# Nanobody replacements at the surface of a Pseudomonas Sel1 repeat protein

A glutamate, set on a helix beside a phenylalanine, marks the middle of the binding site on this target, a Sel1 repeat family protein from an unclassified Pseudomonas. The binder is a 118-residue nanobody, numbered sequentially along its chain. All structures and binding effects here are computed and would need confirming by experiment.

Target sequence: MKASAENGYPLAMMGLAAIMIEKNDLASFRNWNEKAADSSYVEGVFGYASYIGEENSKYGFAFDPIKSYALLSNLLELNGGGNVVRDVNDTLPDIEKNMSKEHIEKAKELAKAWKANHPPLSFFPDKLGY

Starting nanobody: QVQLQESGGGLVQAGGSLRLSCAGSGRLSRFYSIAWFRQAPGKEREFVSSITTLTDITVYRDSVKGRFTIARDNAANAVYLQMNSLKPEDTAVYYCAASYLEFVPDYWGQGTQVTVSS

Computed backbone of the complex, before any changes:
């Protein structure tokens, strides 16, 4: 990963995740992102699913395309946000290209189980405690 | 891996306008946000503007607010920066960046030069 000084964001705009990357503390960054996703924060879900959906993650996320697909597909329940549905629908086919029908069915089961065990999706992360 | 390419830079007189485009080798909607940064000679790279893809929330550096507008065009798979009322201090190489999490750039373009003459 390149040094975070090359990112050019003012420190006042950087969140905890960006600071962990600046310090090269990738283990804490991965843990924060997973916790943000577990709290059903939409940006956290989107980021975590995207990182685990990429082979050879530069941040060290383990590749898990089934879980990536599941988490992204759960974002479709945000029907009132047309951009969200469009952006997810643009992403899912790229992931599906590398998935068997059996893996897609496993992802649908995981998506349902994940929703049953997590809070409703929220754009507002004020409950994260960080 | 996504490759980003900026275009639309050039030489313009003060008070003029330019429109920068950021295109990707893949769908830009795969990212949570797309941002523009700039770097003038001898200066650090600085944030200019960003737009979130899921909610279309825009953010602007104070010095460009009211003069620059960021917008998405999903059909064209592009993000634009409309720069009006350009000033010599806007002279810089402009970069687009794509992020899966806001303020965590995952991919950078190669940059496009904007030069504003007085």
């Amino acid at each position: 990963m390149k040094a975070s000084a090359e990112n050019g964001y003012p420190l006042a705009m950087m969140g905890l995740a960006a600071i962990m990357i600046e310090k090269n503390d990738l283990a804490s960054f991965r843990n924060w992102n997973e916790k943000a996703a577990d709290s059903s924060y939409v940006e956290g879900v989107f980021g975590y699913a995207s990182y685990i959906g990429e082979e050879n993650s530069k941040y060290g996320f383990a590749f898990d395309p089934i879980k990536s697909y599941a988490l992204l597909s759960n974002l479709l329940e945000l029907n009132g946000g047309g951009n969200v549905v469009r952006d997810v629908n643009d992403t899912l086919p790229d992931i599906e290209k590398n998935m068997s029908k059996e893996h897609i069915e496993k992802a649908k089961e995981l998506a349902k189980a994940w929703k049953a065990n997590h809070p409703p999706l929220s754009f507002f992360p004020d409950k994260l405690g960080y | 891996q996504v490759q980003l390419q900026e275009s639309g830079g050039g030489l313009v007189q003060a008070g003029g306008s330019l429109r920068l485009s950021c295109a990707g080798s893949g769908r830009l909607s795969r990212f949570y946000s797309i941002a523009w940064f700039r770097q003038a000679p001898g200066k650090e790279r600085e944030f200019v503007s960003s737009i979130t893809t899921l909610t279309d929330i825009t953010v602007y550096r104070d010095s460009v607010k009211g003069r620059f507008t960021i917008a998405r065009d999903n059909a064209a798979n592009a993000v634009y920066l409309q720069m009006n009322s350009l000033k010599p201090e806007d002279t810089a190489v402009y970069y687009c960046a794509a992020s899966y999490l806001e303020f965590v750039p995952d991919y950078w373009g190669q940059g496009t030069q904007v030069t504003v003459s007085s």

Initially, the binder's CDR1 meets the target's Asp87 and Asp90, CDR2 lies near Asn83 and Val84, and CDR3 spreads from Tyr9 across the central Glu43 to Glu54. Each mutant is built from, and compared with, the working design, the best so far.

## Ile31, Arg99 and Leu100

Assuming the binder acquires isoleucine in place of Phe31, arginine in place of Ser99 and leucine in place of Tyr100, the complex is predicted to be far less stable. No reliable pose emerges. Phe31 and Ser99 only graze the target, whereas Tyr100 in CDR3 lies against its Ser50 and Tyr51 and hydrogen-bonds to Glu54, which a leucine side chain cannot do.

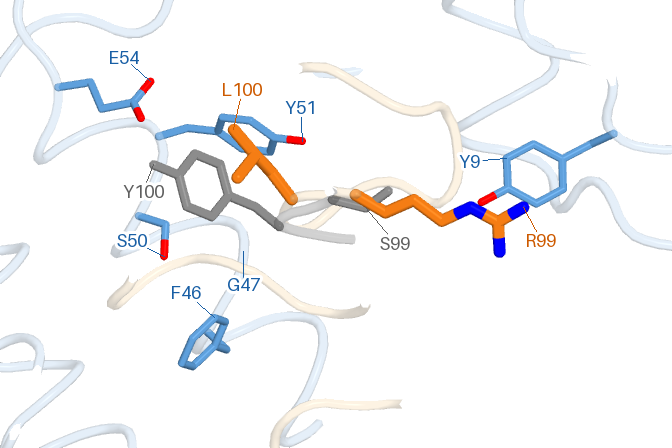
Leu100 and Arg99 are laid onto the earlier pose near target Tyr9, Tyr51 and Glu54, with old side chains gray, new ones orange and target residues blue. Each close-up shows one of several predicted models, with close polar atoms joined by dashes; the discussion ignores those that don't recur across predictions.

## Phe32 and Leu100

The mutant with phenylalanine in place of Tyr32 and leucine in place of Tyr100 is expected to bind much more weakly than the working design. Its placement is uncertain. Phe32 keeps the ring that meets the target's Glu43 and Phe46, so suspicion falls on position 100.

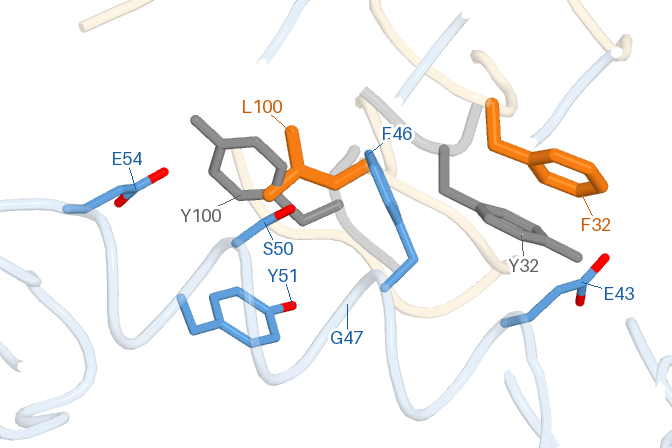
Leu100 and Phe32 are shown with target Glu43, Phe46, Tyr51 and Glu54.

## Tyr53 and Val100

Once tyrosine in place of Thr53 and valine in place of Tyr100 are introduced, the modelled interaction weakens sharply. No dependable pose remains. Both original side chains hydrogen-bond to target carboxylates, Asp87 and Glu54 respectively, and either loss could matter.

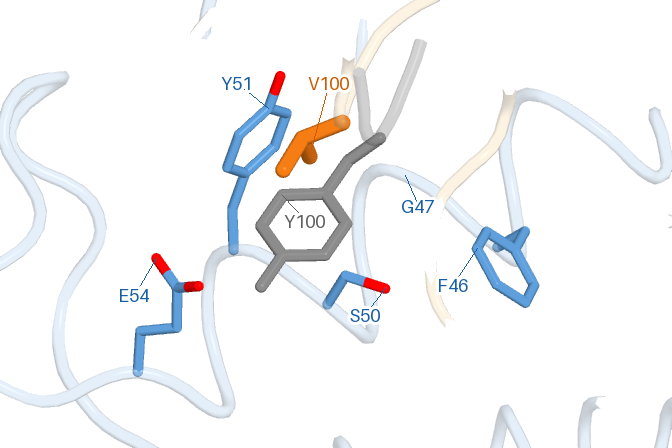
Val100 is laid onto the earlier pose beside target Ser50, Tyr51 and Glu54.

## Leu29, Arg100 and Trp103

With leucine in place of Ser29, arginine in place of Tyr100 and tryptophan in place of Phe103, the binder is predicted to bind far worse. The model cannot place it securely. Leucine forfeits a hydrogen bond to the target's Asp90, arginine lacks tyrosine's ring, and tryptophan adds bulk where Phe103 meets the target's Tyr9 and Met13.

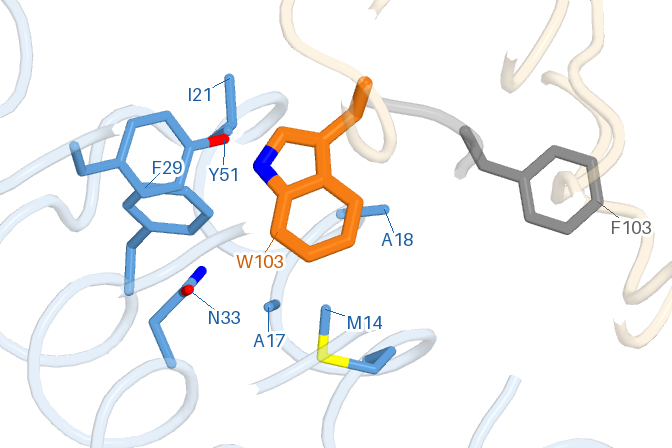
Trp103 is shown with target Met14, Ala18, Ile21 and Phe29.

## Lys30 and Ile54

The binder is altered by lysine in place of Arg30 and isoleucine in place of Leu54, and its predicted grip loosens. Lys30 trades contact with the target's Thr91 for a salt bridge to Asp94. Ile54 keeps the target's Val84 and bonds through its backbone to Asn83, but leaves Phe46 and Asp87. Framework contacts with the target's Gly8 also vanish, and these losses may outweigh the gains.

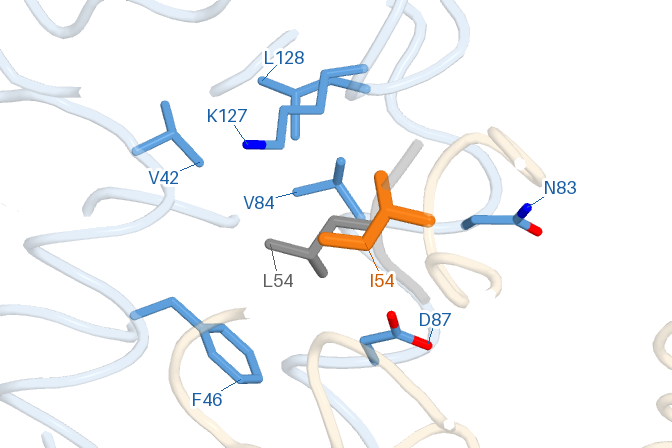
Ile54 is shown with target Phe46, Asn83, Val84 and Asp87.

## Gln29 and Ser53

Computed binding, given glutamine in place of Ser29 and serine in place of Thr53, rises. The longer Gln29 hydrogen-bonds to both Asp87 and Asp90 of the target, where serine bonds only to Asp90. This may offset the Asp87 bond lost at position 53. The binder's Arg27 also moves its salt bridge from Asp90 to Asp94. This mutant becomes the working design.

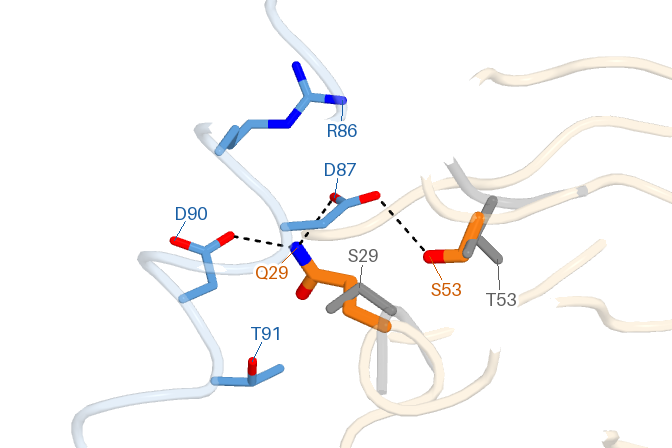
Gln29 and Ser53 are shown with target Arg86, Asp87, Asp90 and Thr91.

## Ser27 and His102

Assuming the binder takes serine in place of Arg27 and histidine in place of Glu102, the modelled complex is much less stable. No trustworthy pose is found. Histidine removes a negative charge near the target's Glu43, but serine cannot form the salt bridge to Asp94, perhaps the costlier change.

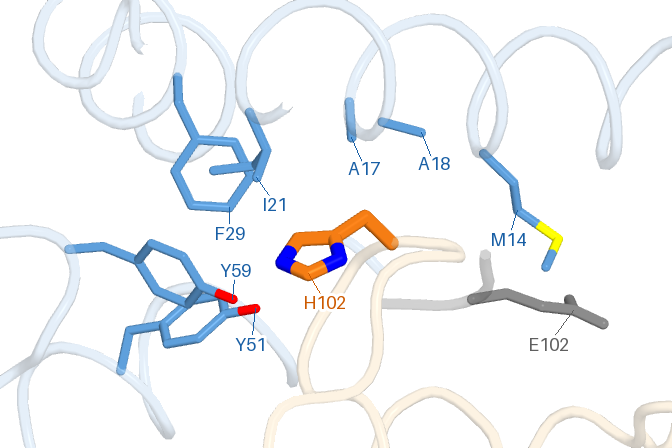
His102 is shown with target Met14, Ile21, Phe29 and Tyr51.

## Gly54 and Ile101

The mutant with glycine in place of Leu54 and isoleucine in place of Leu101 is expected to bind more strongly than the working design. Gly54 gives up the target's Phe46 and Val84 but hydrogen-bonds through its backbone to Asn83. Ile101 exchanges the target's Phe29 for Trp32, while the binder's Val104 picks up Phe29, so that nonpolar surface stays covered. Either replacement may be responsible, and both carry forward.

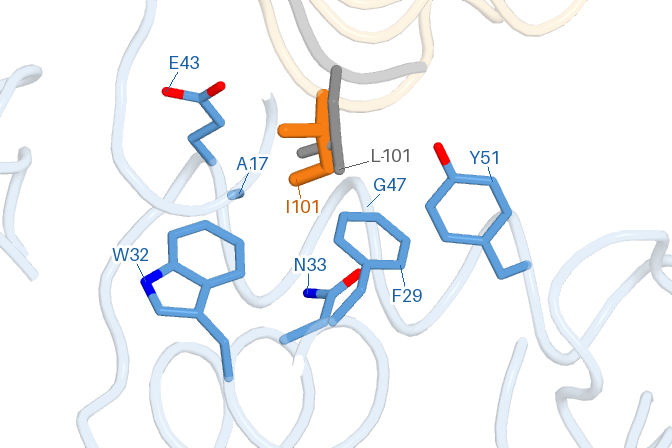
Ile101 is shown with target Phe29, Trp32, Glu43 and Tyr51.

## Val35 and Val100

Once valine in place of Ala35 and valine in place of Tyr100 are introduced, the predicted interaction weakens greatly. The pose is unresolved. Ala35 only brushes the target's Tyr9, so losing the binder's tyrosine ring and hydroxyl seems the likelier cause.

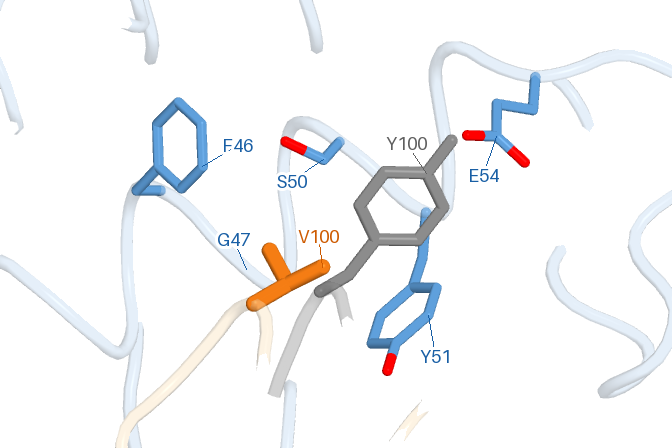
Val100 is shown with target Ser50, Tyr51 and Glu54.

## Tyr102 and Trp105

With tyrosine in place of Glu102 and tryptophan in place of Pro105, the binder is expected to bind far worse. Tyr102 turns to the target's Leu11, abandoning a backbone bond to Glu43. Trp105 loses proline's contacts with the target's Asn7 and Tyr9 and scarcely reaches Tyr59. The bulky rings may distort CDR3.

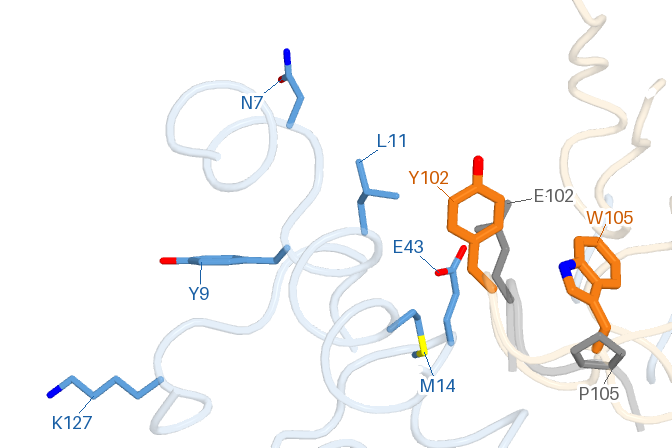
Tyr102 and Trp105 are shown with target Asn7, Tyr9, Leu11 and Glu43.

## Tyr56 and Met103

The binder receives tyrosine in place of Asp56 and methionine in place of Phe103, and its modelled grip loosens considerably. Tyr56 touches the target's Asn83 without aspartate's hydrogen bond. Met103 keeps the target's Met14 and adds Gly15 but leaves Tyr9 and Met13, which may be better served by a flat ring.

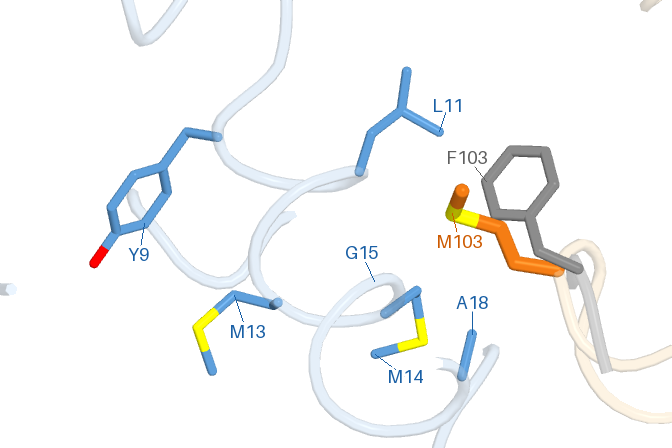
Met103 is shown with target Tyr9, Met13, Met14 and Gly15.

## Phe54, Ser57 and Lys102

Predicted binding, given phenylalanine in place of Gly54, serine in place of Ile57 and lysine in place of Glu102, rises. Phe54 trades glycine's backbone bonds for broad contact with the target's Val42, Glu43, Phe46 and Val84. Lys102 turns a like-charge pairing with Glu43 into a salt bridge, and the binder's Tyr32 gains a hydrogen bond there. Position 57 makes no lasting contact before or after. Added burial and matched charges plausibly both help, and all three replacements enter the working design.

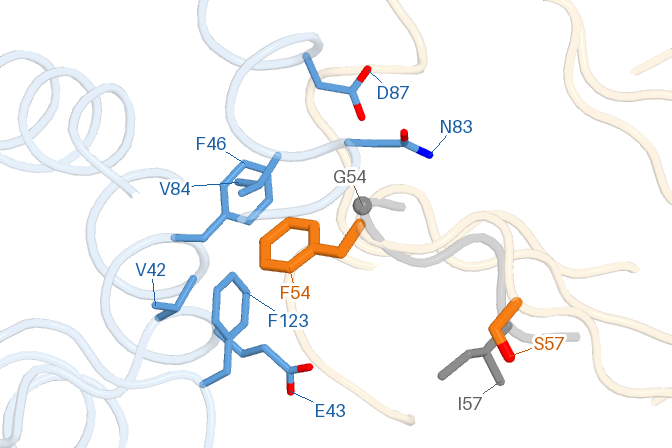
Phe54 and Ser57 are shown with target Val42, Glu43, Phe46 and Val84.

## Leu54, Glu55 and Gly102

Assuming the binder acquires leucine in place of Phe54, glutamate in place of Thr55 and glycine in place of Lys102, the complex is predicted to be far less stable. Leu54 now touches only the target's Phe123, and Glu55, like threonine, makes only glancing contact. Gly102 bonds to Glu43 through its backbone, but the salt bridge and the Tyr32 hydrogen bond disappear, probably compounding the loss.

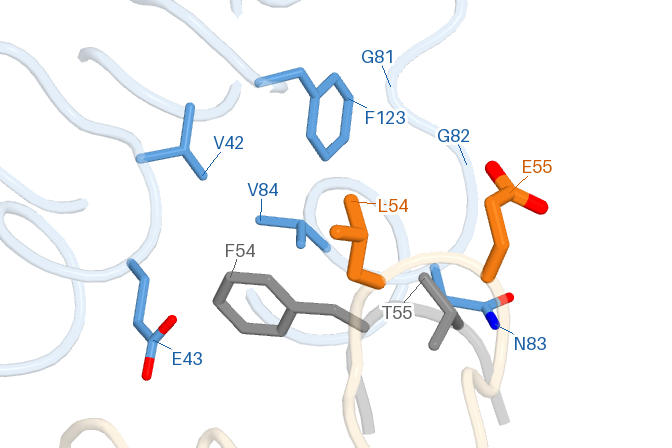
Leu54 and Glu55 are shown with target Glu43, Asn83, Val84 and Phe123.

## Val54 and Phe107

The mutant with valine in place of Phe54 and phenylalanine in place of Tyr107 is expected to bind more weakly than the working design. Val54 leaves the target's Phe46 patch for Phe123. Phe107 lacks the hydroxyl that bonds to the target's Glu54 and loses steady contact. Either loss could account for the decline.

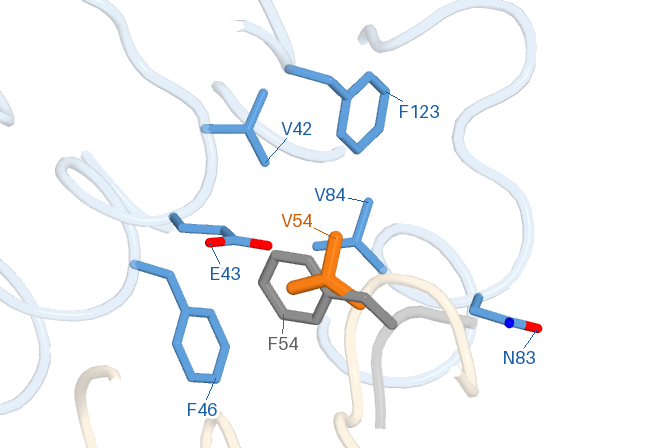
Val54 is shown with target Val42, Phe46, Val84 and Phe123.

## Tyr27 and Trp107

Once tyrosine in place of Arg27 and tryptophan in place of Tyr107 are introduced, the computed interaction weakens steeply. Uncharged Tyr27 rests against the target's Thr91 and Asp94, without the salt bridge or the bond to Asp90's backbone. Trp107 loses the hydrogen bond to the target's Glu54. Bulk apparently cannot substitute for these polar links.

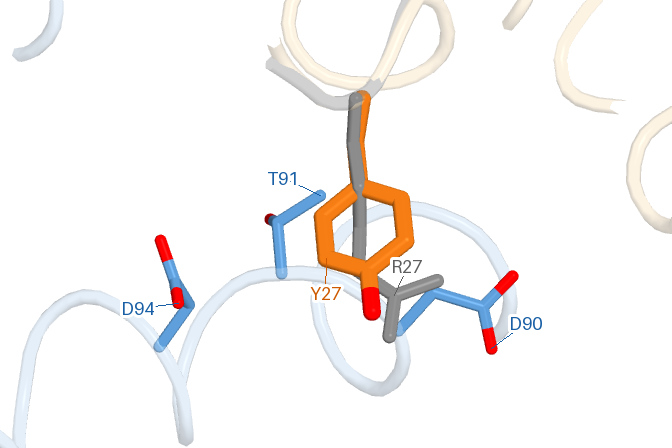
Tyr27 is shown with target Asp90, Thr91 and Asp94.

## Ser29, Ala101 and Gly103

With serine in place of Gln29, alanine in place of Ile101 and glycine in place of Phe103, the binder is predicted to bind far worse. Ser29 loses the hydrogen bond to the target's Asp87, Ala101 keeps only Tyr51, and Gly103 relinquishes Tyr9 and Met14. The smaller residues probably leave nonpolar surface uncovered.

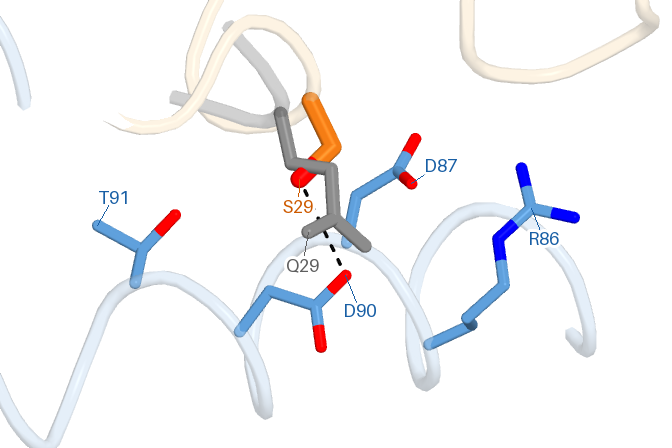
Ser29 is shown with target Arg86, Asp87, Asp90 and Thr91.

## The final design and the target's preferences

The best design carries Gln29, Ser53, Phe54, Ser57, Ile101 and Lys102. It is predicted to bind far better than the starting nanobody, with a confidently modelled interface.

Final nanobody: QVQLQESGGGLVQAGGSLRLSCAGSGRLQRFYSIAWFRQAPGKEREFVSSITSFTDSTVYRDSVKGRFTIARDNAANAVYLQMNSLKPEDTAVYYCAASYIKFVPDYWGQGTQVTVSS

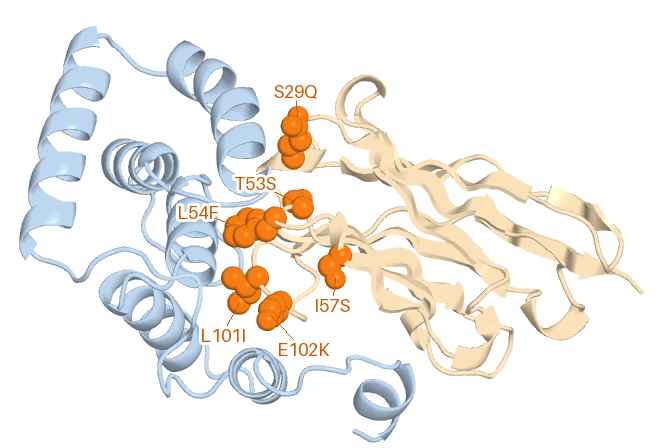
The final complex has the target in pale blue and the binder in pale orange, with side chains that differ from the start as orange spheres.

Replacements are always tested in groups, so individual roles are inferred. The predictions favor positive charges and hydrogen-bond donors opposite the target's carboxylates: the binder's Arg27 at Asp94, Gln29 at Asp87 and Asp90, Lys102 and Tyr32 at Glu43, and Tyr100 and Tyr107 at Glu54. The binder's Asp56 supplies a hydrogen bond to the target's Asn83.

Elsewhere they favor nonpolar side chains, with the binder's Phe54 against the target's Phe46 and Val84, Ile101 against Phe29 and Tyr51, and Phe103 against Tyr9 and Met14. At position 54, glycine also features in an improved mutant, whereas isoleucine and valine do not.

The predictions argue against stripping the charge from Arg27, shrinking positions 101 and 103 together, or putting bulky rings at 102 and 105. Above all they favor keeping Tyr100, since every mutant lacking it loses a reliable pose.